Engineer: The target is CyaY, an iron donor protein from Myxococcota. Where does the antibody Fv sit on it?

Analyst: On a face of beta strands, with adjoining loops and a short stretch of helix. Every structure and binding outcome here is computed, not measured.

Engineer: The target sequence is: MSEEKLAEAVFERLAAQELHELLEALVDCGEEVDPDLQSGVLTLEFEDGSQYVLNSHRAARQIWMAAEQTAWHFDYQRSTTRWIAVQTGVELRAELSAAMSRKLGATVKLAVTV

The starting Fv is: VH: QVQLQQSGPGLVKPSGTLSLTCAVSGASISNGFLWSWVRQSPGRGLEWIGGIYADGKTSYSPSLKSRVTMSVDQPKNQFSLHLTSVTAADTAVYYCARGIFGFDYWGQGTLVTVSS VL: DIQLTQSPSSLSVSVGDRVTITCRASQAIDNEFAWYQQKPGKAPKLLLYAVSLLQSGVPSRFSGSGSGTDFTLTISSLQPEDFATYYCQHYDDYYFFGGGTKVEIK

Backbone model:
């Protein structure tokens, strides 16, 4: 569609795919985080019991992330097939890995999806 | 720890303007959350009034939209509610609240009575 | 706009009972759905969000389920501190609450 707004079914498929691929990347990451994807909501539980949460927001056609007392809003960018933070212009995996690195005090790298 | 602290007068005359302020500590108001006002009266339960993002974008309840304005004071880390043309039906406990996945932090509540 | 209808409006129960509260949406919603507990003189407390996810610090005896238009809060074994009023909420473009369910001692 030339209007740039994703059809609801297309958005839901793309967002679900991204959250699933993030889960796979997080499983391959260090032992200090417990990722879980249930009912379309991705949670990351850390050893101190705190969590990061990612879910799709259908009305806005966005993925939302709560982390570090901050809410991130990601738009899907067709040209790169990536999710981009409205606030910063940074890609979702870059934002998430940076947040995890700050939380864990060590460099976290999330594998690029296949 | 995030805390929301409310202030403002608890008594307002009919046809006047109800004005409340919520001060946020432990987090920046410019953090992507929706900053909301909710009220509660014995006969009406919980009623979302509206919310504001730090960039000034608002979403107001359709039933109150014509009488509601909200604002953000980023330097003071505060947001405010103004409800105009009040009547006795606007007597309620008013809460400020923050949320992205539901409202996870709430202010202490302010009883506002509309009375002559 | 989506309207939420809670049932029952109140119920009388005993400590140890399994409690079920339902909330019906006027049209189908995805997973942007929350439950709150409120005690007299206090602000509401978020119990569950995204239908079934427990807020930090909420006991595991609370659970949520549902899809489409029908959603349920369950307390598996009621404790004395669970007597309160419970509200459902849809949090999308508008943040509307259900009418509440008062859970009181029999």
């Amino acid at each position: 569609m030339s209007e740039e707004k994703l059809a609801e079914a297309v958005f839901e498929r793309l967002a679900a795919q991204e959250l699933h691929e993030l889960l796979e990347a997080l499983v391959d990451c260090g032992e200090e985080v417990d990722p879980d994807l249930q009912s379309g909501v991705l949670t990351l539980e850390f050893e101190d019991g705190s969590q990061y949460v990612l879910n799709s927001h259908r009305a806005a056609r966005q993925i939302w992330m709560a982390a570090e007392q901050t809410a991130w809003h990601f738009d899907y960018q067709r040209s790169t097939t990536r999710w981009i933070a409205v606030q910063t212009g940074v890609e979702l995996r870059a934002e998430l890995s940076a947040a995890m690195s700050r939380k864990l005090g060590a460099t976290v790298k999330l594998a690029v999806t296949v | 720890q995030v805390q929301l602290q409310q202030s403002g007068p608890g008594l307002v005359k009919p046809s006047g303007t109800l004005s409340l302020t919520c001060a946020v500590s432990g987090a920046s108001i410019s953090n992507g959350f929706l900053w909301s006002w909710v009220r509660q009266s014995p006969g009406r339960g919980l009623e979302w009034i509206g919310g504001i993002y730090a960039d000034g974008k608002t979403s107001y309840s359709p039933s109150l939209k014509s009488r509601v304005t909200m604002s953000v004071d980023q330097p003071k880390n505060q947001f405010s509610l103004h409800l105009t043309s009040v009547t006795a039906a606007d007597t309620a406990v008013y809460y400020c609240a923050r949320g992205i996945f539901g409202f996870d932090y709430w202010g202490q509540g302010t009883l506002v009575t509309v009375s002559s | 706009d989506i309207q939420l209808t809670q049932s029952p409006s109140s119920l009388s129960v005993s400590v140890g009972d399994r409690v079920t509260i339902t909330c019906r949406a006027s049209q189908a919603i995805d997973n942007e759905f929350a439950w709150y507990q409120q005690k007299p003189g206090k602000a509401p407390k978020l119990l569950l969000y995204a239908v079934s996810l427990l807020q930090s610090g909420v006991p595991s005896r609370f659970s949520g389920s549902g899809s489409g238009t029908d959603f349920t809060l369950t307390i598996s074994s009621l404790q004395p501190e669970d007597f309160a009023t419970y509200y459902c909420q849809h949090y999308d473009d508008y943040y509307f609450f259900g009418g509440g369910t008062k859970v009181e001692i029999k």

Numbering runs sequentially along each chain. Antibody residues are labelled heavy or light, and the rest are the target's. Each mutant is compared with the template, the best design so far.

Light E32, in CDR-L1, hydrogen-bonds to H57 and lies against it. Does light E32→H give stronger predicted binding?

Analyst: No, it matches the template, which stays. The histidine still rests on H57 and hydrogen-bonds to the S56 backbone instead, apparently an even trade.

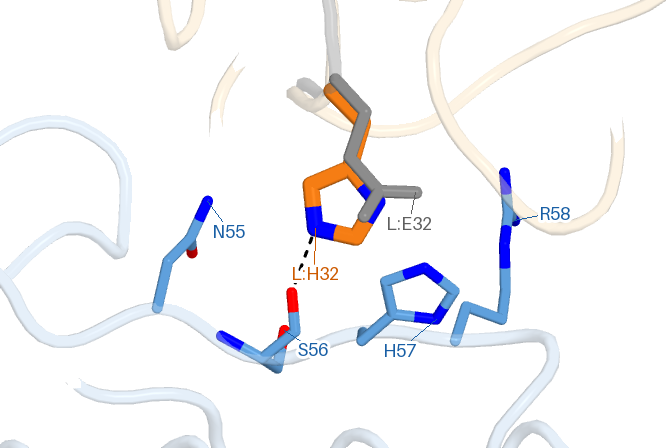
Light E32→H near target N55, S56, H57 and R58, with the old side chain gray, the new one orange and target residues blue. Each close-up shows one of several predicted models, with close polar atoms joined by dashes; the text follows the consensus of the predictions, so the two can differ.

Engineer: In CDR-H1, heavy N31 hydrogen-bonds to the backbone of Q69 and A71, while heavy F33 covers Q69, T70 and A71. True or false: heavy N31→D with heavy F33→I weakens predicted binding.

Analyst: True, and greatly. No reliable pose emerges. The added charge or the missing ring could be responsible, but the pair cannot separate them.

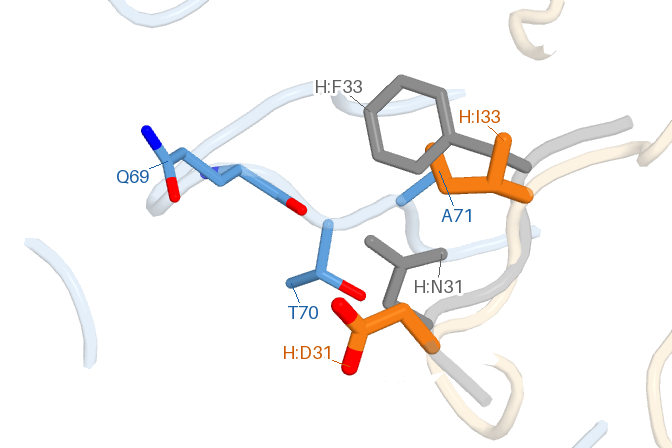
Heavy N31→D and heavy F33→I beside target Q69, T70 and A71.

Engineer: Heavy I100, in CDR-H3, nestles against W64, A66 and A71. Is heavy I100→N a help, a hindrance or neither?

Analyst: A major hindrance in the prediction, leaving the binding mode uncertain. A polar amide probably suits this hydrophobic patch poorly.

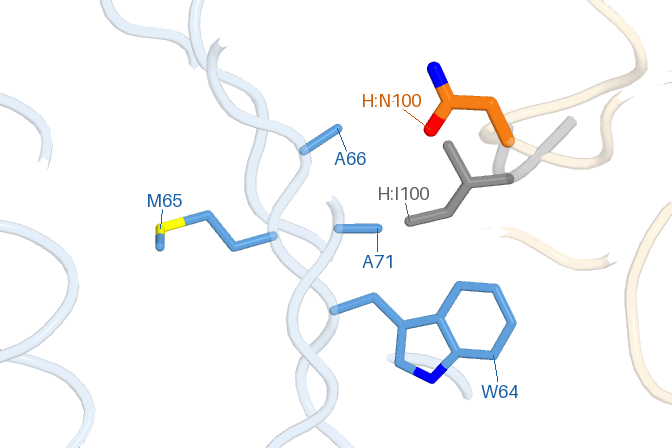
Heavy I100→N with target W64, M65, A66 and A71.

Engineer: Light D92, in CDR-L3, only grazes H57 and A59. How does light D92→E fare?

Analyst: Better, as modelled, so it becomes the template. The glutamate forms a salt bridge with R58 and packs against A59, although heavy I100 loses touch with A71. The extra methylene plausibly brings the acid within reach of the arginine.

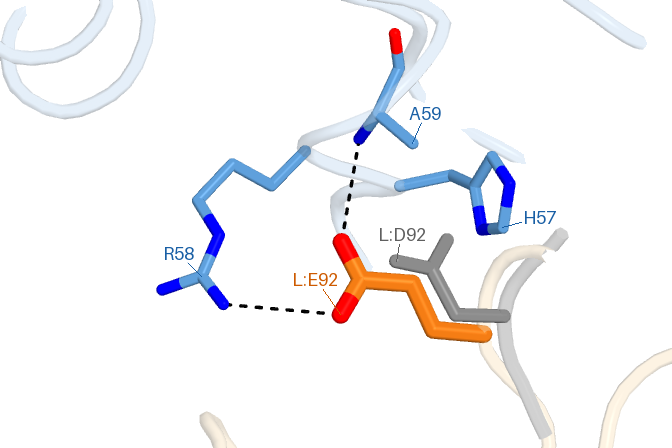
Light D92→E near target H57, R58 and A59.

Engineer: Light E32 still hydrogen-bonds to H57. Does light E32→Q strengthen predicted binding?

Analyst: No, it is level with the template, which is kept. Glutamine merely brushes N55, S56 and H57, so neither the charge nor that hydrogen bond seems essential.

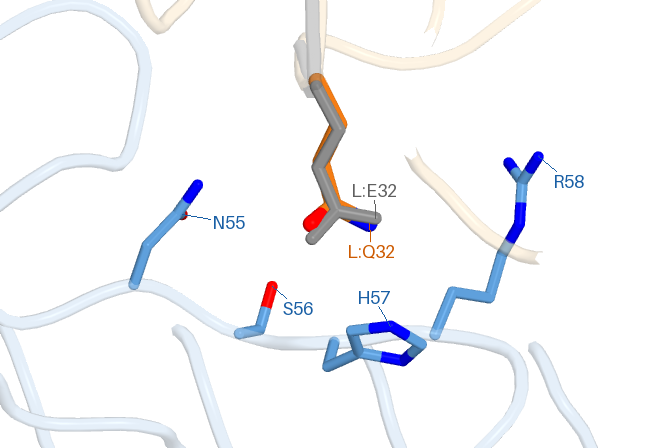
Light E32→Q among target N55, S56, H57 and R58.

Engineer: Light D30, also in CDR-L1, sits near the like charge of E12, and light E32 has its bond to H57. True or false: light D30→Y with light E32→H makes a weaker binder.

Analyst: False, it is predicted to be stronger, and both substitutions join the template. The tyrosine lies on R58, while the histidine packs on H57 and bonds to the S56 backbone. Light E92 gains packing with H57 and a bond to the R58 backbone. Relief of repulsion from E12 may contribute. The histidine alone was neutral on an earlier template, but the tyrosine has no solo test, so the credit stays with the pair.

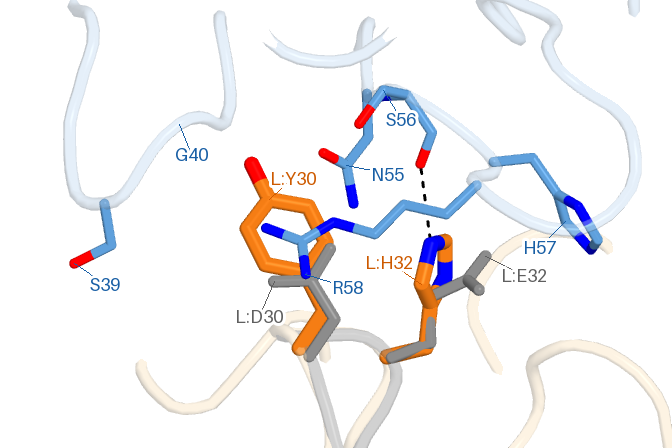
Light D30→Y and light E32→H with target S39, G40, N55, S56, H57 and R58.

Engineer: Light Y30 now leans on R58. What is the verdict on light Y30→T?

Analyst: Neither help nor hindrance in the model, so tyrosine stays. Threonine also contacts R58, and light E92 picks up A59. A ring looks unnecessary, and being uncharged may matter more.

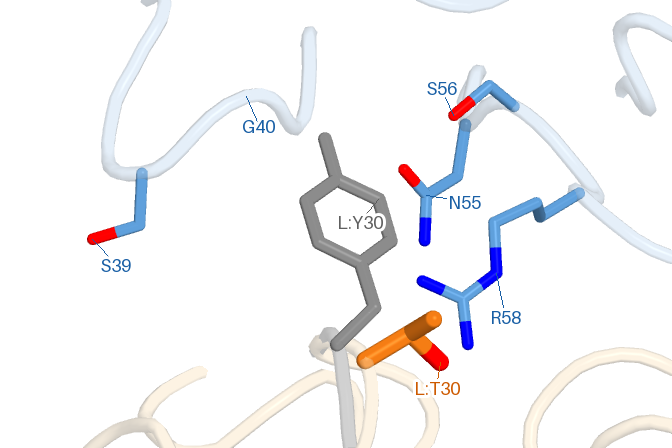
Light Y30→T near target S39, G40, N55, S56 and R58.

Engineer: Heavy G32 bonds to H73 through its backbone, and light S52, in CDR-L2, scarcely reaches Q38. How does heavy G32→N with light S52→I compare?

Analyst: It is predicted to fare worse. The asparagine makes a backbone bond to T70 and packs on A71, and the isoleucine meets Q38. Despite some new packing elsewhere, heavy N31 and heavy F33 lose their hold on A71, and light Y49 loses a hydrogen bond to Q51. A side chain in place of glycine may displace CDR-H1, though either substitution could be at fault.

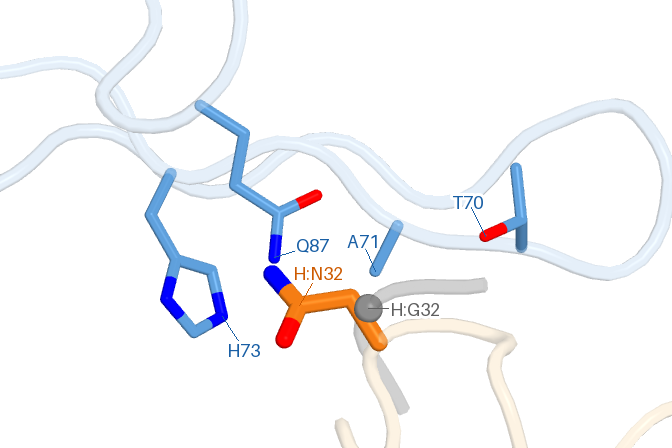
Heavy G32→N with target T70, A71, H73 and Q87.

Engineer: Heavy F33 spans Q69, T70 and A71. Does heavy F33→R on its own bring stronger binding?

Analyst: No, predicted binding weakens sharply, with no dependable pose. A flexible, charged chain is probably a poor stand-in for a flat ring on this surface.

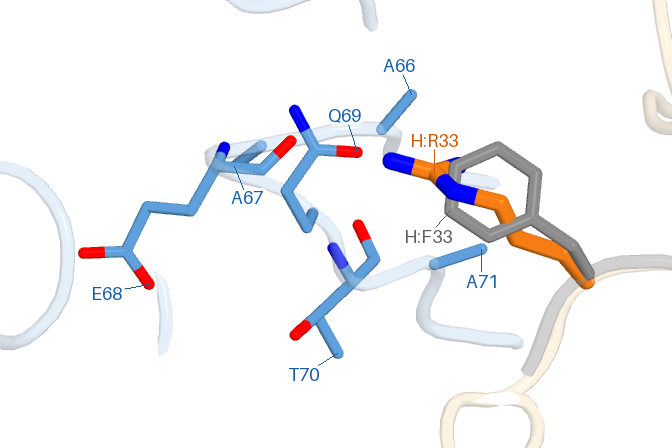
Heavy F33→R laid onto the earlier design's pose, beside target residues A66 through A71.

Engineer: Light S52 hardly touches Q38. True or false: light S52→D weakens binding.

Analyst: True, in the prediction, even though aspartate hydrogen-bonds to Q38 and S39. The contacts do not explain the loss. Stripping water from a carboxylate may cost more than those bonds return.

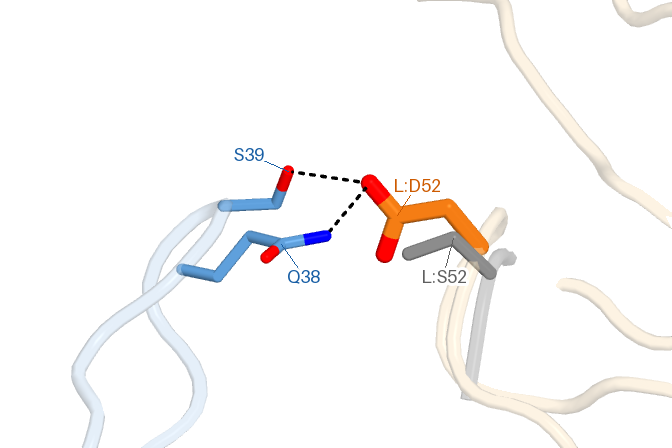
Light S52→D beside target Q38 and S39.

Engineer: Heavy F101, in CDR-H3, sits on V53, N55, W64 and A66. Does heavy F101→V help, hinder or do neither?

Analyst: It hinders predicted binding severely, and the complex has no trustworthy pose. Valine is hydrophobic too, but presumably too small to bridge those strands.

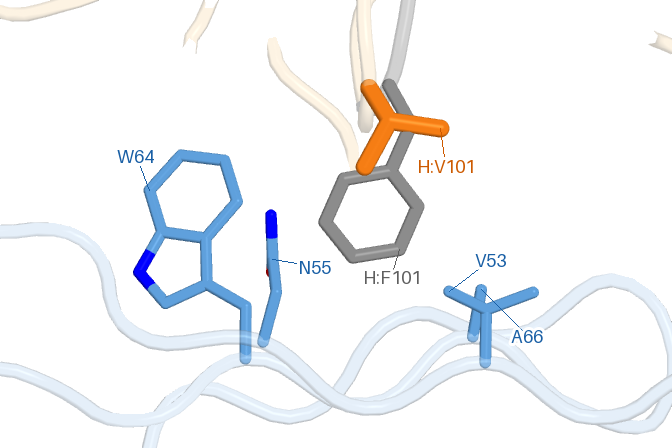
Heavy F101→V over target V53, N55, W64 and A66.

Engineer: Heavy G32 has its backbone bond to H73, and light S52 its faint contact with Q38. How does heavy G32→S with light S52→L do?

Analyst: Worse, by the prediction. The serine keeps the H73 bond, adds bonds to A71 and Q87, and packs along A71, W72 and H73. The leucine touches Q38. Yet heavy N31 again loses its backbone bond to A71, which may matter, though neither substitution is isolated. More contacts need not mean a better design.

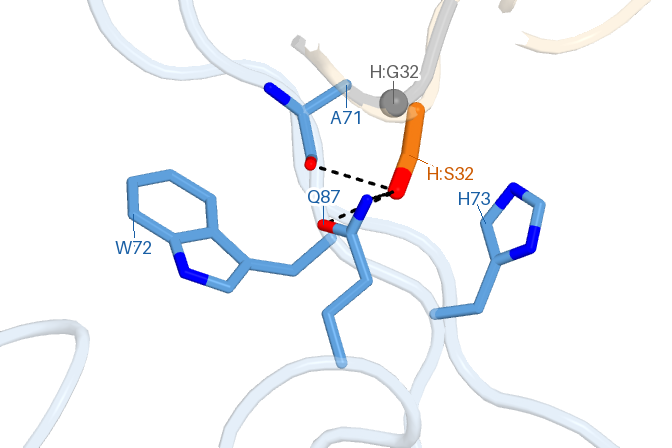
Heavy G32→S among target A71, W72, H73 and Q87.

Engineer: In this template heavy I100 touches W64 and A71. Does heavy I100→F give stronger binding?

Analyst: Yes, stronger binding is predicted, and this is the new template. The ring reaches W64, M65, A66, A71 and H73. Light E92 gains packing on A59, while light Y49 gives up its bond to Q51. The broad aromatic face likely fills the patch more completely than isoleucine.

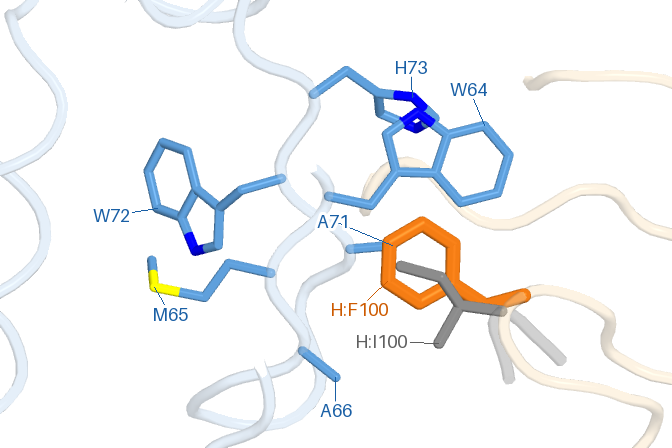
Heavy I100→F against target W64, M65, A66, A71, W72 and H73.

Engineer: Heavy R98, at the base of CDR-H3, hydrogen-bonds to Q69. True or false: heavy R98→N makes a weaker binder.

Analyst: True, much weaker as computed. Asparagine has no stable contact with the target. Heavy F101 also loses W64 and A66, and light L53 loses T43. This suggests that arginine both reaches Q69 and holds the loop in position.

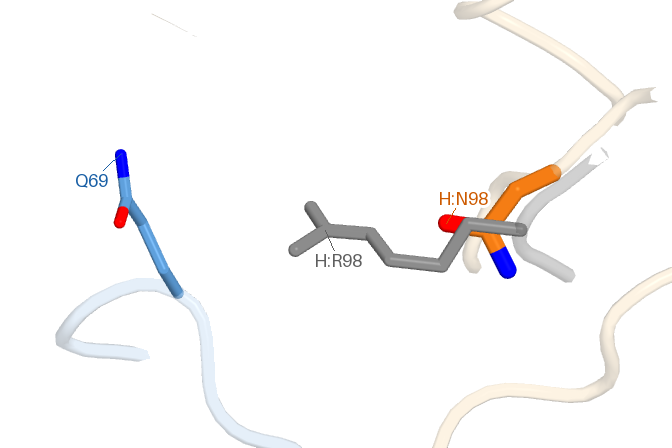
Heavy R98→N near target Q69.

Engineer: Heavy F33 covers Q69 through A71, and heavy F100 covers W64 through A66, plus A71 and H73. What is the verdict on heavy F33→Q with heavy F100→A?

Analyst: A predicted hindrance. Glutamine retains only A71, and alanine only W64. New contacts from heavy V2 to Q69 and heavy N31 to T70 apparently cannot replace the rings, but each substitution's share is unknown.

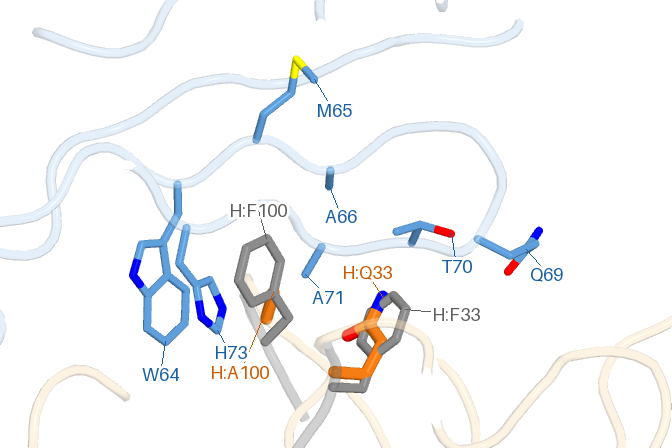
Heavy F33→Q and heavy F100→A with target W64, M65, A66, Q69, T70, A71 and H73.

Engineer: With heavy F100 spread across that patch around W64, how does heavy F100→D fare?

Analyst: Worse in the model. Aspartate touches W64 and hydrogen-bonds to H73, but the other packing goes, as does the bond from heavy G32 to H73. Like asparagine earlier, it probably offers too little nonpolar surface.

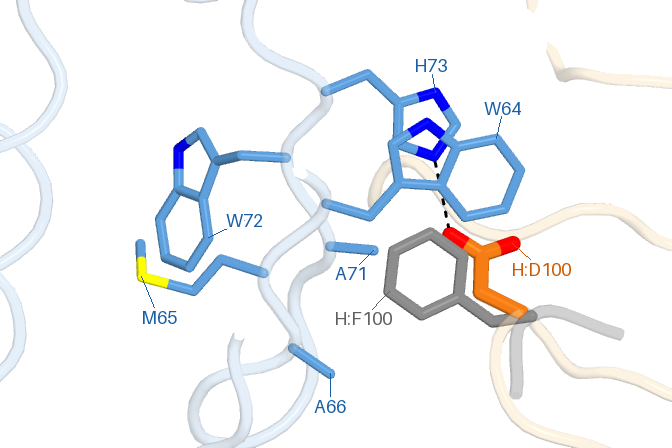
Heavy F100→D near target W64, M65, A66, A71, W72 and H73.

Engineer: Light E92 now bonds to H57 through its own backbone, bonds to the backbone of R58 and A59, and packs on A59. Does the reversion, light E92→D, strengthen binding?

Analyst: No, predicted binding matches the template, so glutamate stays. Aspartate keeps the H57 and A59 contacts and adds a bond to H57, but loses R58. Glutamate has no salt bridge in this template, so its earlier advantage seems to depend on its surroundings.

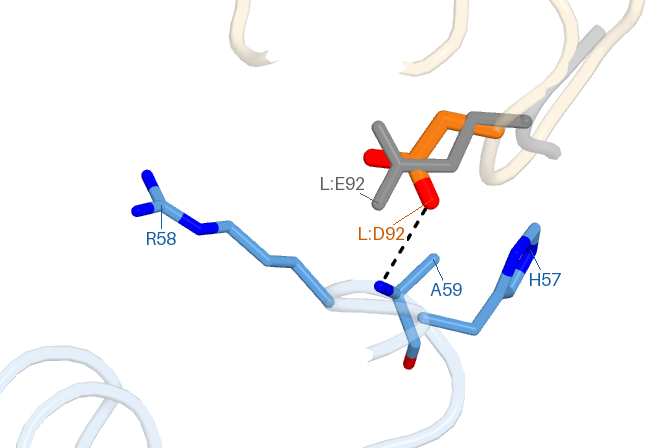
Light E92→D beside target H57, R58 and A59.

Engineer: Heavy F33 rests on Q69, T70 and A71, and heavy F101 on V53, N55, W64 and A66. True or false: heavy F33→D with heavy F101→W weakens binding.

Analyst: True, the predicted drop is large, and no convincing pose remains. Every mutant lacking heavy F33 has suffered, so the aspartate could be enough. Tryptophan might also crowd its site, but this pair cannot show that.

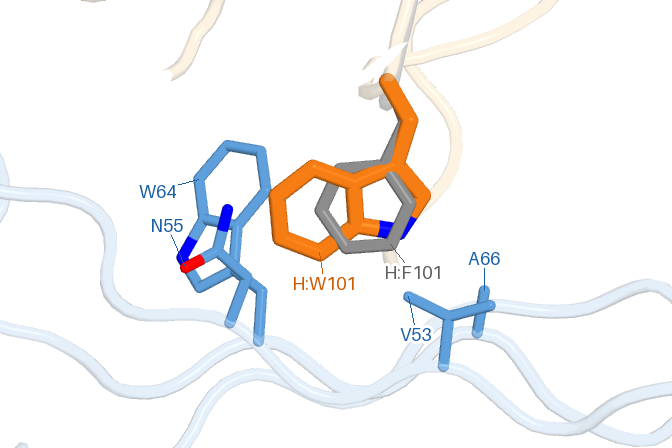
Heavy F101→W over target V53, N55, W64 and A66.

Engineer: Which design comes out best overall?

Analyst: The one carrying heavy I100→F, light D30→Y, light E32→H and light D92→E. It is predicted to bind far better than the start, with a confidently modelled interface.

Its sequence is: VH: QVQLQQSGPGLVKPSGTLSLTCAVSGASISNGFLWSWVRQSPGRGLEWIGGIYADGKTSYSPSLKSRVTMSVDQPKNQFSLHLTSVTAADTAVYYCARGFFGFDYWGQGTLVTVSS VL: DIQLTQSPSSLSVSVGDRVTITCRASQAIYNHFAWYQQKPGKAPKLLLYAVSLLQSGVPSRFSGSGSGTDFTLTISSLQPEDFATYYCQHYEDYYFFGGGTKVEIK

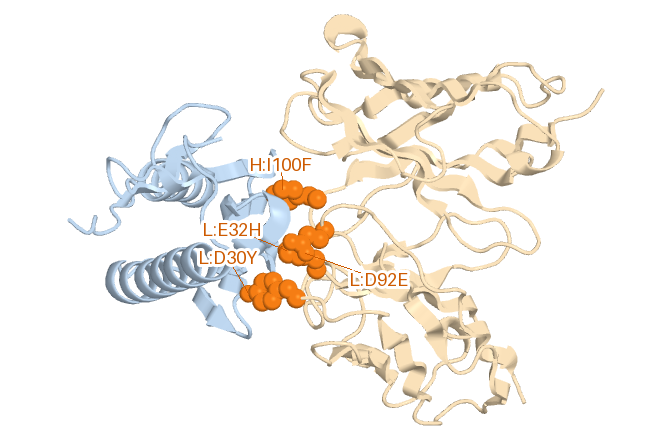
The whole final complex, with the target pale blue, the binder pale orange and side chains that differ from the start as orange spheres.

Engineer: So what does this target want from a binder?

Analyst: The predictions favor an aromatic core: phenylalanines at heavy 100 and heavy 101 over the strands around W64 and A66, and another at heavy 33 along Q69 to A71. They favor arginine at heavy 98, reaching Q69. Heavy N31 and heavy G32 are best kept for their bonds to Q69, A71 and H73, though they only ever change alongside other residues.

The light chain's contacts around H57, R58 and A59 are more forgiving. The predictions accept tyrosine or threonine at light 30, favor histidine at light 32 as part of a pair, and allow either acid at light 92 once the other substitutions are in place.

They disfavor small, polar or charged replacements in the aromatic core, and shortening heavy R98 to asparagine. They also favor leaving light S52 alone and, more tentatively, keeping acids away from E12. An extra hydrogen bond is not by itself a reason to expect stronger binding.